Learning a binder for HypA, one substitution at a time

The target is hydrogenase maturation factor HypA from Streptosporangiales; the sequence shown may be one domain of it.

Target sequence: MHELGIAGAVLRAVERRAAGRRVRRARVRAGALLHISGPALNQAFVSVSDGTVADGAHLDVVIEPARLGCRSCGRTTTSDRMLAICPGCGGTHIDLQSGDGLVLESVQFVEAERKVENEPST

The binder is a nanobody, and its residues are numbered sequentially along the chain shown.

Starting binder sequence, the first template: QVQLQESGGGLVQAGGSLRLSCAASGGVSGIIAMAWFRQAPGKAREFAAGILRISGSTDYEDSVKGRFTISRDNAKNTMYLQMNSLKPEDTAVYYCAANFLFSSGRLGDEEDYDYWGKGTQVTVSS

Backbone model:
């Protein structure tokens, strides 16, 4: 099950962006062709984030459909799988325009405790 | 865990060609992208070329565009770098790298690569 390895990569990216701050929420955008289970990735993330700055953080997993472009007719098609044949013209030269990426879209931090003597307030 | 093994490095005269290979093994199903980085003596490691596993979309550092071609064979979990018109400036250790997640969406961001090979030496003599 590849979701555990993916969850580890998500955690590392979240930790880099957090720079020591506690994380409340993170969002990943996942291409449909990766066949990632949102619930499984969430379960794996809970496991790997235990005891880290992301402990208890909510992970939003947004699945994006693939976008496929036909070189023959120029049509763009959305799909949850790779297509060998253009549904519009029957052409066989199909480019994957998107749907195979995994991107950390955003990280939201827990607000720091107010009036901490060593931090400026704004 | 992913393991990456480079091969195909060596000594070649300027103007010559080499083909590098990088075989991936282990938990390869999570790999989204693979890339070649290179480190010349006394310099920081830099991106050379990268490829997305599923789409085959590529990106290249400007200094190698038109001379280097990256490709993949997904059935063998192997990435290739065809290096043509080699120059002495291409002398470096070439590292294969694999990525599971992009922070920026760019293939060339070294921080996004979690798995690295040991490197293969390419030496281009005048």
């Amino acid at each position: 099950m590849h979701e555990l390895g993916i969850a580890g990569a998500v955690l590392r990216a979240v930790e880099r962006r957090a720079a020591g701050r506690r994380v409340r929420r993170a969002r990943v955008r996942a291409g449909a062709l990766l066949h990632i289970s949102g619930p499984a990735l969430n379960q794996a993330f809970v496991s790997v984030s235990d005891g880290t700055v992301a402990d208890g953080a909510h992970l939003d997993v947004v699945i994006e459909p693939a976008r496929l472009g036909c070189r023959s007719c120029g049509r763009t098609t959305t799909s949850d799988r790779m297509l060998a044949i253009c549904p519009g013209c029957g052409g066989t030269h199909i480019d994957l325009q998107s749907g195979d990426g995994l991107v950390l879209e955003s990280v939201q931090f827990v607000e720091a405790e107010r009036k901490v003597e060593n931090e400026p307030s704004t | 865990q992913v393991q990456l093994q480079e091969s195909g490095g060596g000594l070649v005269q300027a103007g010559g060609s080499l083909r590098l290979s990088c075989a991936a093994s282990g938990g390869v199903s999570g790999i989204i992208a693979m890339a070649w980085f290179r480190q010349a003596p006394g310099k920081a490691r830099e991106f050379a070329a990268g490829i997305l596993r599923i789409s085959g979309s590529t990106d290249y550092e400007d200094s190698v565009k038109g001379r280097f071609t990256i490709s993949r064979d997904n059935a063998k979990n192997t990435m290739y770098l065809q290096m043509n018109s080699l120059k002495p400036e291409d002398t470096a250790v070439y590292y294969c790298a694999a990525n599971f997640l992009f922070s920026s969406g760019r293939l060339g961001d070294e921080e996004d690569y979690d798995y690295w090979g040991k490197g293969t030496q390419v030496t281009v003599s005048s």

Every structure and every outcome below comes from computation; no binding has been measured in the laboratory.

1. Q: Two neighbors in the binder's CDR2 loop change together, I54H and S55L. Does this pair improve on the template?

A: No, the pair is disfavored by the calculation, and the template stays as it is. In the template, binder I54 rests against target L33 and D100, while S55 touches L96 and hydrogen-bonds to D100 through both its backbone and its side chain. The model gives no reliable placement for H54 or L55, so their new contacts are unknown. One possible reason is that leucine's side chain cannot hydrogen-bond to D100 as serine's does.

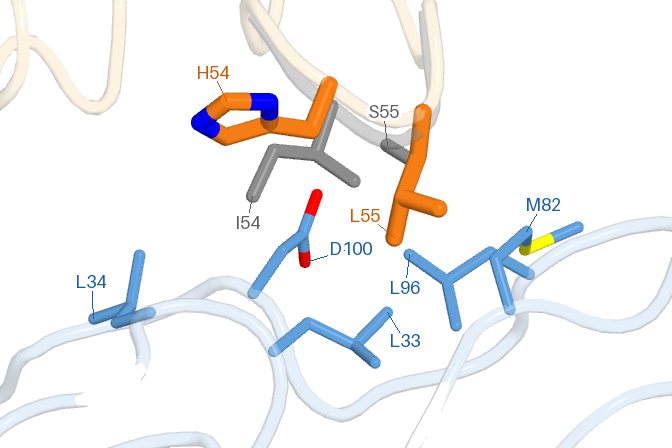
Close-up of S55L and I54H in the binder, old side chains gray and new ones orange, with target residues L33, L34, M82, L96 and D100 in blue. Here and below, any dashes link polar atoms that lie close in one sampled model; the text follows the consensus of the predictions, so the two can differ.

2. Q: Three substitutions enter CDR3 at once: L101V, S103T and S104R. What happens to the prediction?

A: The predicted effect is positive, and the triple variant becomes the template. Binder L101 sits against target V10, L102 and L104; V101 keeps L102 and L104, gives up V10 and picks up A9 and V103. T103 stays at the edge of the interface, much as S103 does, and position 104 has no steady target contact before or after. The smaller V101 may suit this greasy surface, but the three changes come together, so none can claim the gain.

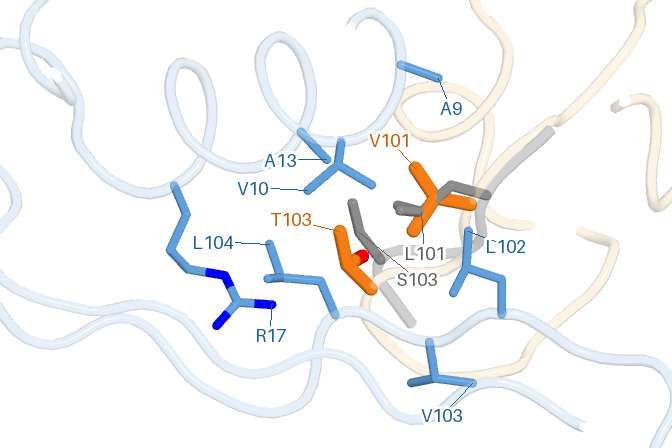
Close-up of L101V and S103T beside target residues A9, V10, A13, R17, L102, V103 and L104.

3. Q: I32Y in CDR1 is paired with S55I in CDR2. Is the pair expected to help or hurt?

A: It is expected to hurt, and by a large margin, so the template is kept. Binder I32 lies on target L34 and L102, and S55 has its contact with L96 and its hydrogen bonds to D100. Neither new side chain can be placed with confidence. Isoleucine, like leucine in round 1, cannot offer D100 a side-chain hydrogen bond, which may contribute, but the round does not separate the two substitutions.

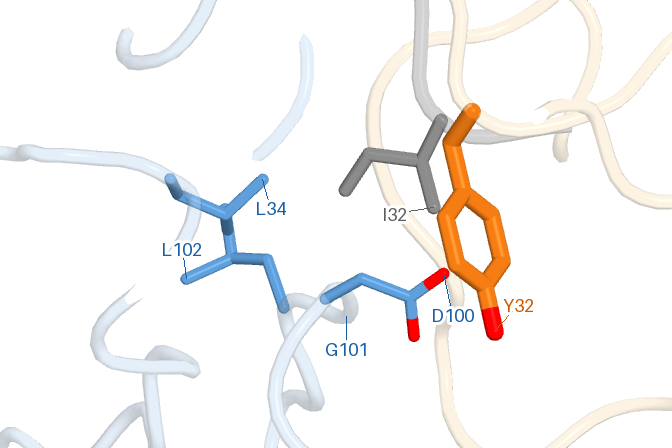
Close-up of I32Y with target residues L34, D100, G101 and L102.

4. Q: G30F puts an aromatic ring in CDR1, while I54V trims a side chain in CDR2. How does the combination fare?

A: The modelled interaction gets weaker, and the template does not change. F30 gains real contact with target H2 and G5, where G30 only grazes H2 and I6. Meanwhile I54 touches L33, L34 and D100, and V54 keeps only D100. Binder I32, itself unaltered, loses its contact with L102. Valine is smaller than isoleucine, which may explain the lost leucine contacts; the new ring does not make up the difference.

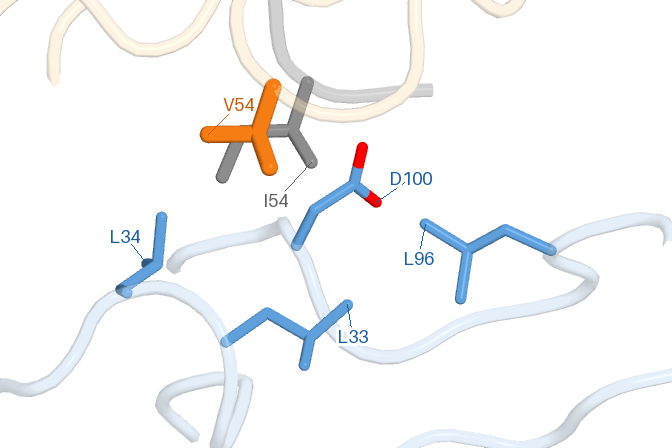
Close-up of I54V with target residues L33, L34, L96 and D100.

5. Q: Two CDR3 positions change, T103F and E111M. What does the calculation say?

A: This pair is computed to be strongly unfavorable, and the template carries on unchanged. T103 has only light contact with target A13, R17, V103 and L104, and E111 hydrogen-bonds to R16 through its backbone. The new side chains have no dependable modelled position. E111M also removes a negative charge near the positively charged R16, a plausible cost, though T103F could equally be to blame.

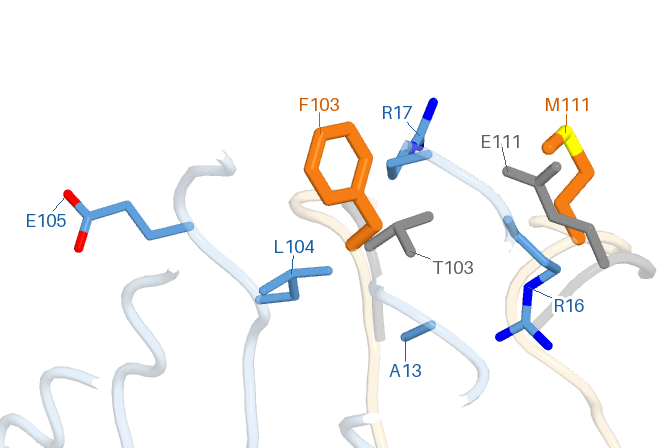
Close-up of T103F and E111M with target residues A13, R16, R17, L104 and E105.

6. Q: F102Y, in CDR3, adds a single hydroxyl group to a phenylalanine. Does so small a change matter?

A: It matters a great deal: the substitution is heavily disfavored by the calculation, and F102 remains in the template. F102 pairs backbone to backbone with target L102 and L104, and its ring rests on V103. Y102 cannot be placed reliably, so the loss cannot be traced to a particular contact. The added polar group may sit poorly beside the hydrophobic V103.

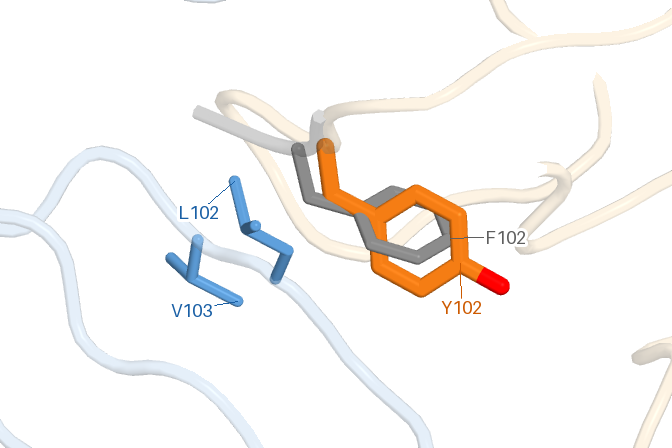
Close-up of F102Y with target residues L102 and V103.

7. Q: I32Q replaces a greasy CDR1 side chain with a polar one of moderate size. Is the predicted effect positive or negative?

A: It is negative, so I32 stays in the template. Q32 does gain something: its side chain hydrogen-bonds to the backbone of target L102, and it touches G101 and L102. What it loses is the contact with L34. Because this substitution is made alone, the result belongs to it. The likely inference is that a polar amide is a poorer match than isoleucine for the hydrophobic L34, and that one hydrogen bond does not repay the difference.

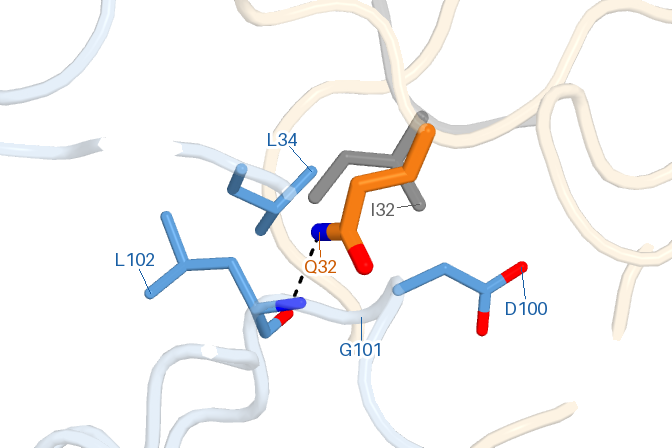
Close-up of I32Q with target residues L34, D100, G101 and L102.

8. Q: L52R places a positive charge in CDR2. What follows?

A: The modelled interaction gets much stronger, and R52 joins the template. L52 merely brushes target D100, whereas R52 forms a salt bridge with it. Elsewhere, binder D112 gives up its salt bridge with R16, yet the balance is still strongly favorable. Opposite charges attract, which is the probable reason here, and with no other substitution in the round the gain is this one's own.

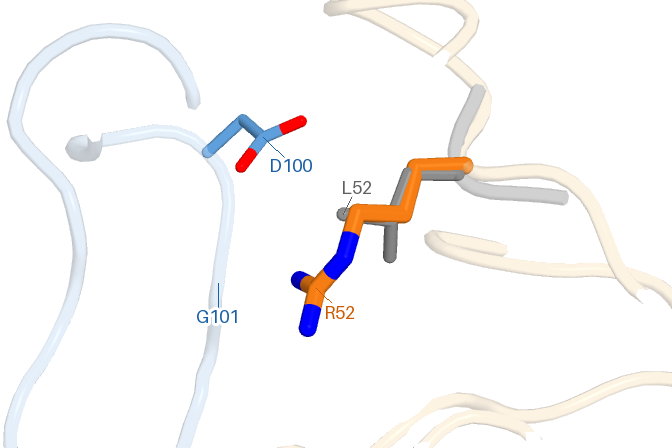
Close-up of L52R with target residues D100 and G101.

9. Q: I32F in CDR1 comes with Y115F in CDR3. Does the pair beat the template?

A: Far from it; the predicted effect is strongly negative, and the template holds. F32 still lies on target L34 and L102 and reaches I36, but leaves G101. Y115 hydrogen-bonds to R12, and F115, which has no hydroxyl, has no steady contact with the target. The lost hydrogen bond is a reasonable suspect, but the larger ring at position 32 could also contribute.

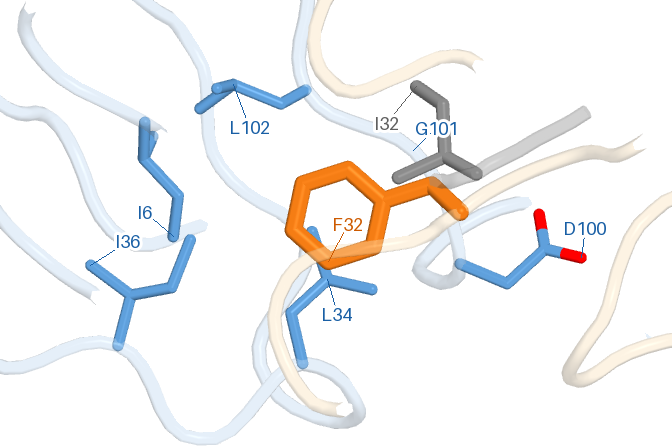
Close-up of I32F with target residues I6, L34, I36, D100, G101 and L102.

10. Q: I54L in CDR2 keeps the same atoms in a different branching, and T103P puts a proline in CDR3. How do they score together?

A: They are expected to hurt badly, and neither is kept. L54 retains target L33 and D100 but loses L34. P103 grazes the target much as T103 does, yet its neighbor F102 loses both its contact with V103 and its backbone pairing with L104. Proline restricts the backbone, so it may disturb that pairing, although the share owed to I54L remains unknown.

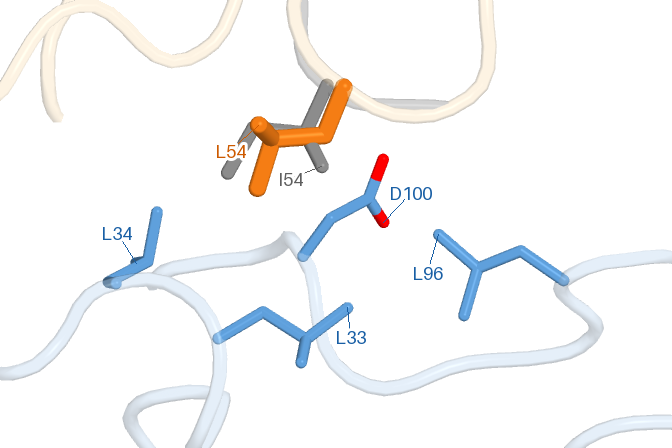
Close-up of I54L with target residues L33, L34, L96 and D100.

11. Q: N99L and G108S both fall in CDR3. Can they shift the prediction?

A: They can: the pair is favored by the calculation and becomes part of the template. Neither position has a steady contact with the target, before or after. The contacts therefore do not explain the improvement, and nothing here shows which substitution brings it.

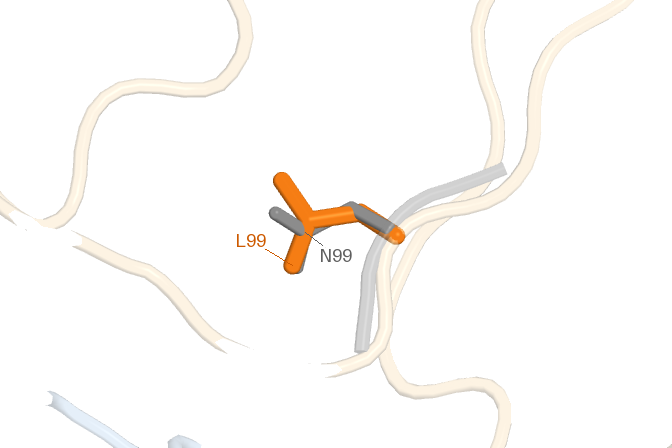
Close-up of N99L, with no target residue near enough to be drawn.

12. Q: S55R adds a positive charge in CDR2, while D114S removes a negative one from CDR3. Where does the balance fall?

A: On the favorable side; the modelled interaction gets stronger, and both substitutions enter the template. R55 keeps the contact with target L96 and the backbone hydrogen bond to D100, and adds a salt bridge with D100. R52 loses its own salt bridge with that residue. S114 gives up D114's salt bridges with R12 and R16, while E111 now rests on R16. The new charge pairing at D100 may help, but the two substitutions are not tested apart.

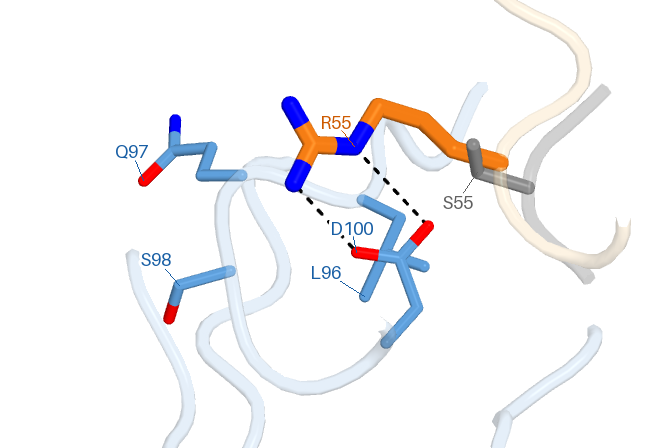
Close-up of S55R with target residues L96, Q97, S98 and D100.

13. Q: R55N returns a short, uncharged side chain to CDR2, and T103Y brings a large aromatic to CDR3. Better or worse?

A: Much worse, according to the calculation, so R55 and T103 stay. N55 hydrogen-bonds to the backbone of target L96 but loses every contact with D100, including the salt bridge. R52 recovers its salt bridge there. Y103 gains a hydrogen bond to R17 and contact with L104, while E111 lets go of R16. Asparagine has no charge to offer D100, a likely part of the cost; the part played by Y103 is unclear.

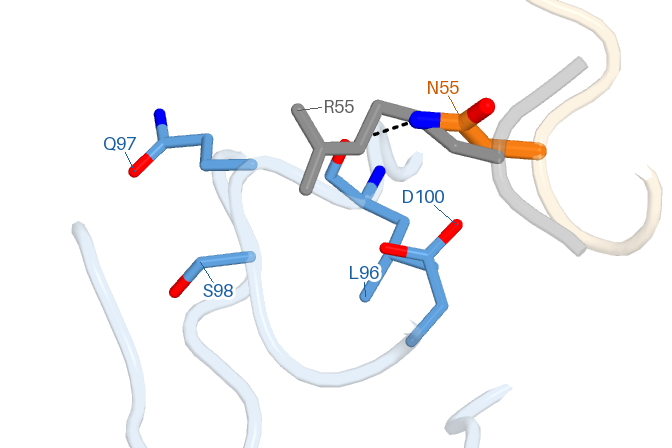
Close-up of R55N with target residues L96, Q97, S98 and D100.

14. Q: F100T and F102L remove two aromatic rings from CDR3. What is the predicted result?

A: A large loss, and the template keeps both phenylalanines. F100 nestles against target G5, I6 and A9; T100 only skims A9 and L102. L102 of the binder, by contrast, keeps all the listed contacts of F102, and nearby V101 loses V103. The small, partly polar threonine probably fills the greasy site at G5, I6 and A9 poorly, though F102L may add to the damage.

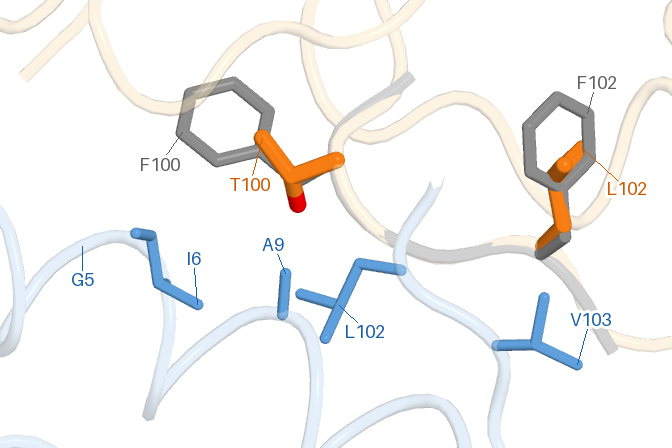
Close-up of F102L and F100T with target residues G5, I6, A9, L102 and V103.

15. Q: R55H in CDR2 is combined with E111Y in CDR3. Does the template change?

A: It does not, because the pair is computed to be unfavorable. H55 keeps its contact with target L96, its backbone hydrogen bond to D100, and adds a side-chain hydrogen bond to the backbone of L96. It loses the salt bridge with D100, which R52 takes up instead. Y111 still touches R16 and gains a backbone hydrogen bond to it. Histidine is a weaker partner for a negative charge than arginine, which may matter, but the result belongs to the pair.

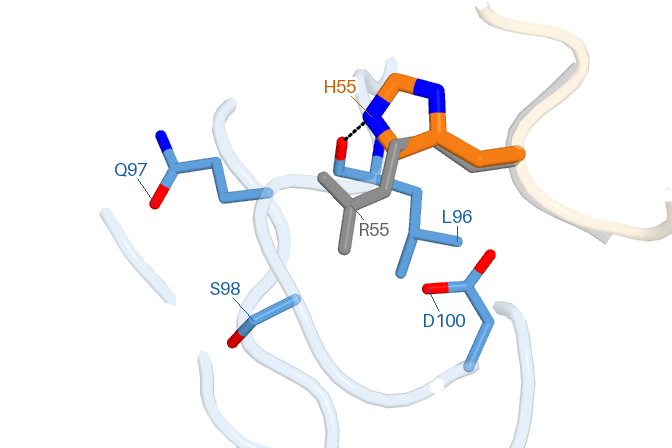
Close-up of R55H with target residues L96, Q97, S98 and D100.

16. Q: F100I and E111L exchange an aromatic and an acid in CDR3 for two aliphatic side chains. What changes?

A: Almost nothing: the prediction is level with the template, which is retained. I100 stays on target I6 and A9 and leaves G5. L111 still touches R16 and gains a backbone hydrogen bond to it. Isoleucine is also hydrophobic, which may be why this site tolerates it, though one substitution could be masking the other.

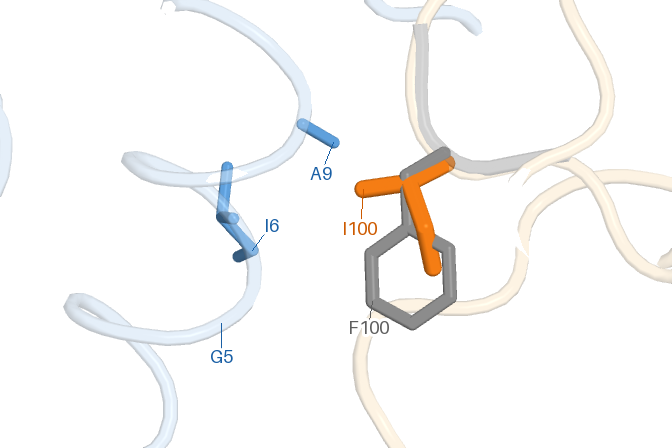
Close-up of F100I with target residues G5, I6 and A9.

17. Q: V101F, alone in CDR3, enlarges a side chain in the middle of the interface. Is bigger better?

A: Not here; the substitution is strongly disfavored by the calculation, and V101 stays. F101 reaches target A13 and V28 while keeping V10, L102, V103 and L104, and loses only A9. R52 even regains its salt bridge with D100. More contacts thus accompany a much poorer prediction. The ring may be too bulky for this site, but the contacts alone do not show it.

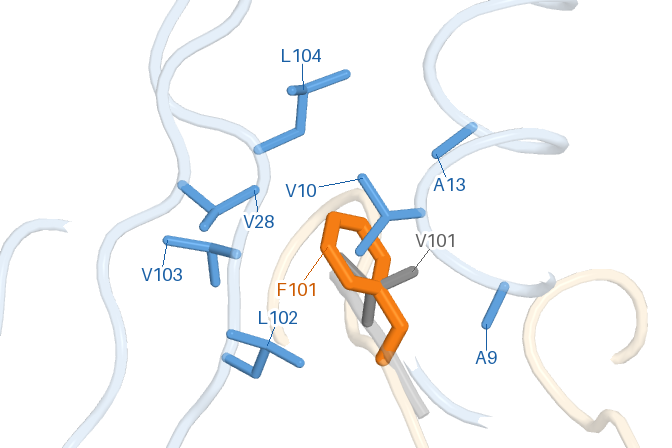
Close-up of V101F with target residues A9, V10, A13, V28, L102, V103 and L104.

The best design overall is the template left by round 12, predicted to be far better than the starting binder.

Best binder sequence: QVQLQESGGGLVQAGGSLRLSCAASGGVSGIIAMAWFRQAPGKAREFAAGIRRIRGSTDYEDSVKGRFTISRDNAKNTMYLQMNSLKPEDTAVYYCAALFVFTRGRLSDEEDYSYWGKGTQVTVSS

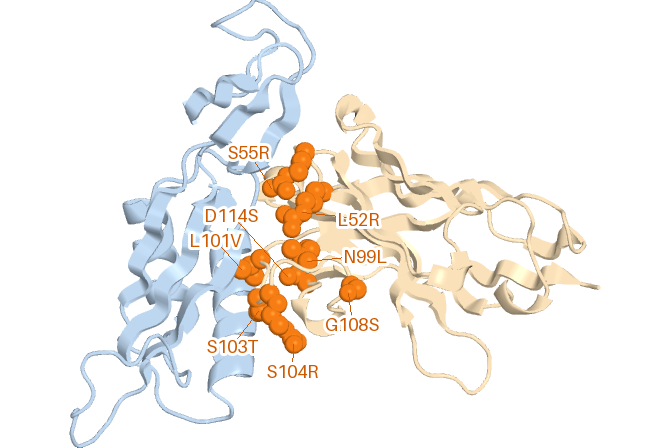
The whole complex, target pale blue and binder pale orange, with side chains that differ from the start shown as orange spheres.

What this target wants from a binder

The predictions favor a hydrophobic CDR3 core with a positive charge beside it. At binder position 100, a large hydrophobic side chain suits target G5, I6 and A9: phenylalanine serves, isoleucine looks tolerable, and threonine appears in a pair that fails. At 101, valine is preferred to phenylalanine in a direct test. At 102, phenylalanine is the safe choice, since tyrosine alone is costly.

Around target L33, L34 and L102, isoleucine is favored at binder positions 32 and 54. Glutamine at 32 is a clear step down; the other replacements at these two sites also lose, but always in company.

Target D100 calls for positive charge. L52R gives the clearest gain, and arginine at 55 belongs to the best design, although its separate worth is untested. Near target R16, an acid at 111 is reasonable but not proven essential.

The predictions advise against bulk at 101, polarity at 32 and an added hydroxyl at 102. They also urge caution with phenylalanine, tyrosine or proline at 103, each of which appears only in a losing pair. Finally, contact counting has limits: N99L with G108S helps without touching the target, and V101F hurts while touching more of it.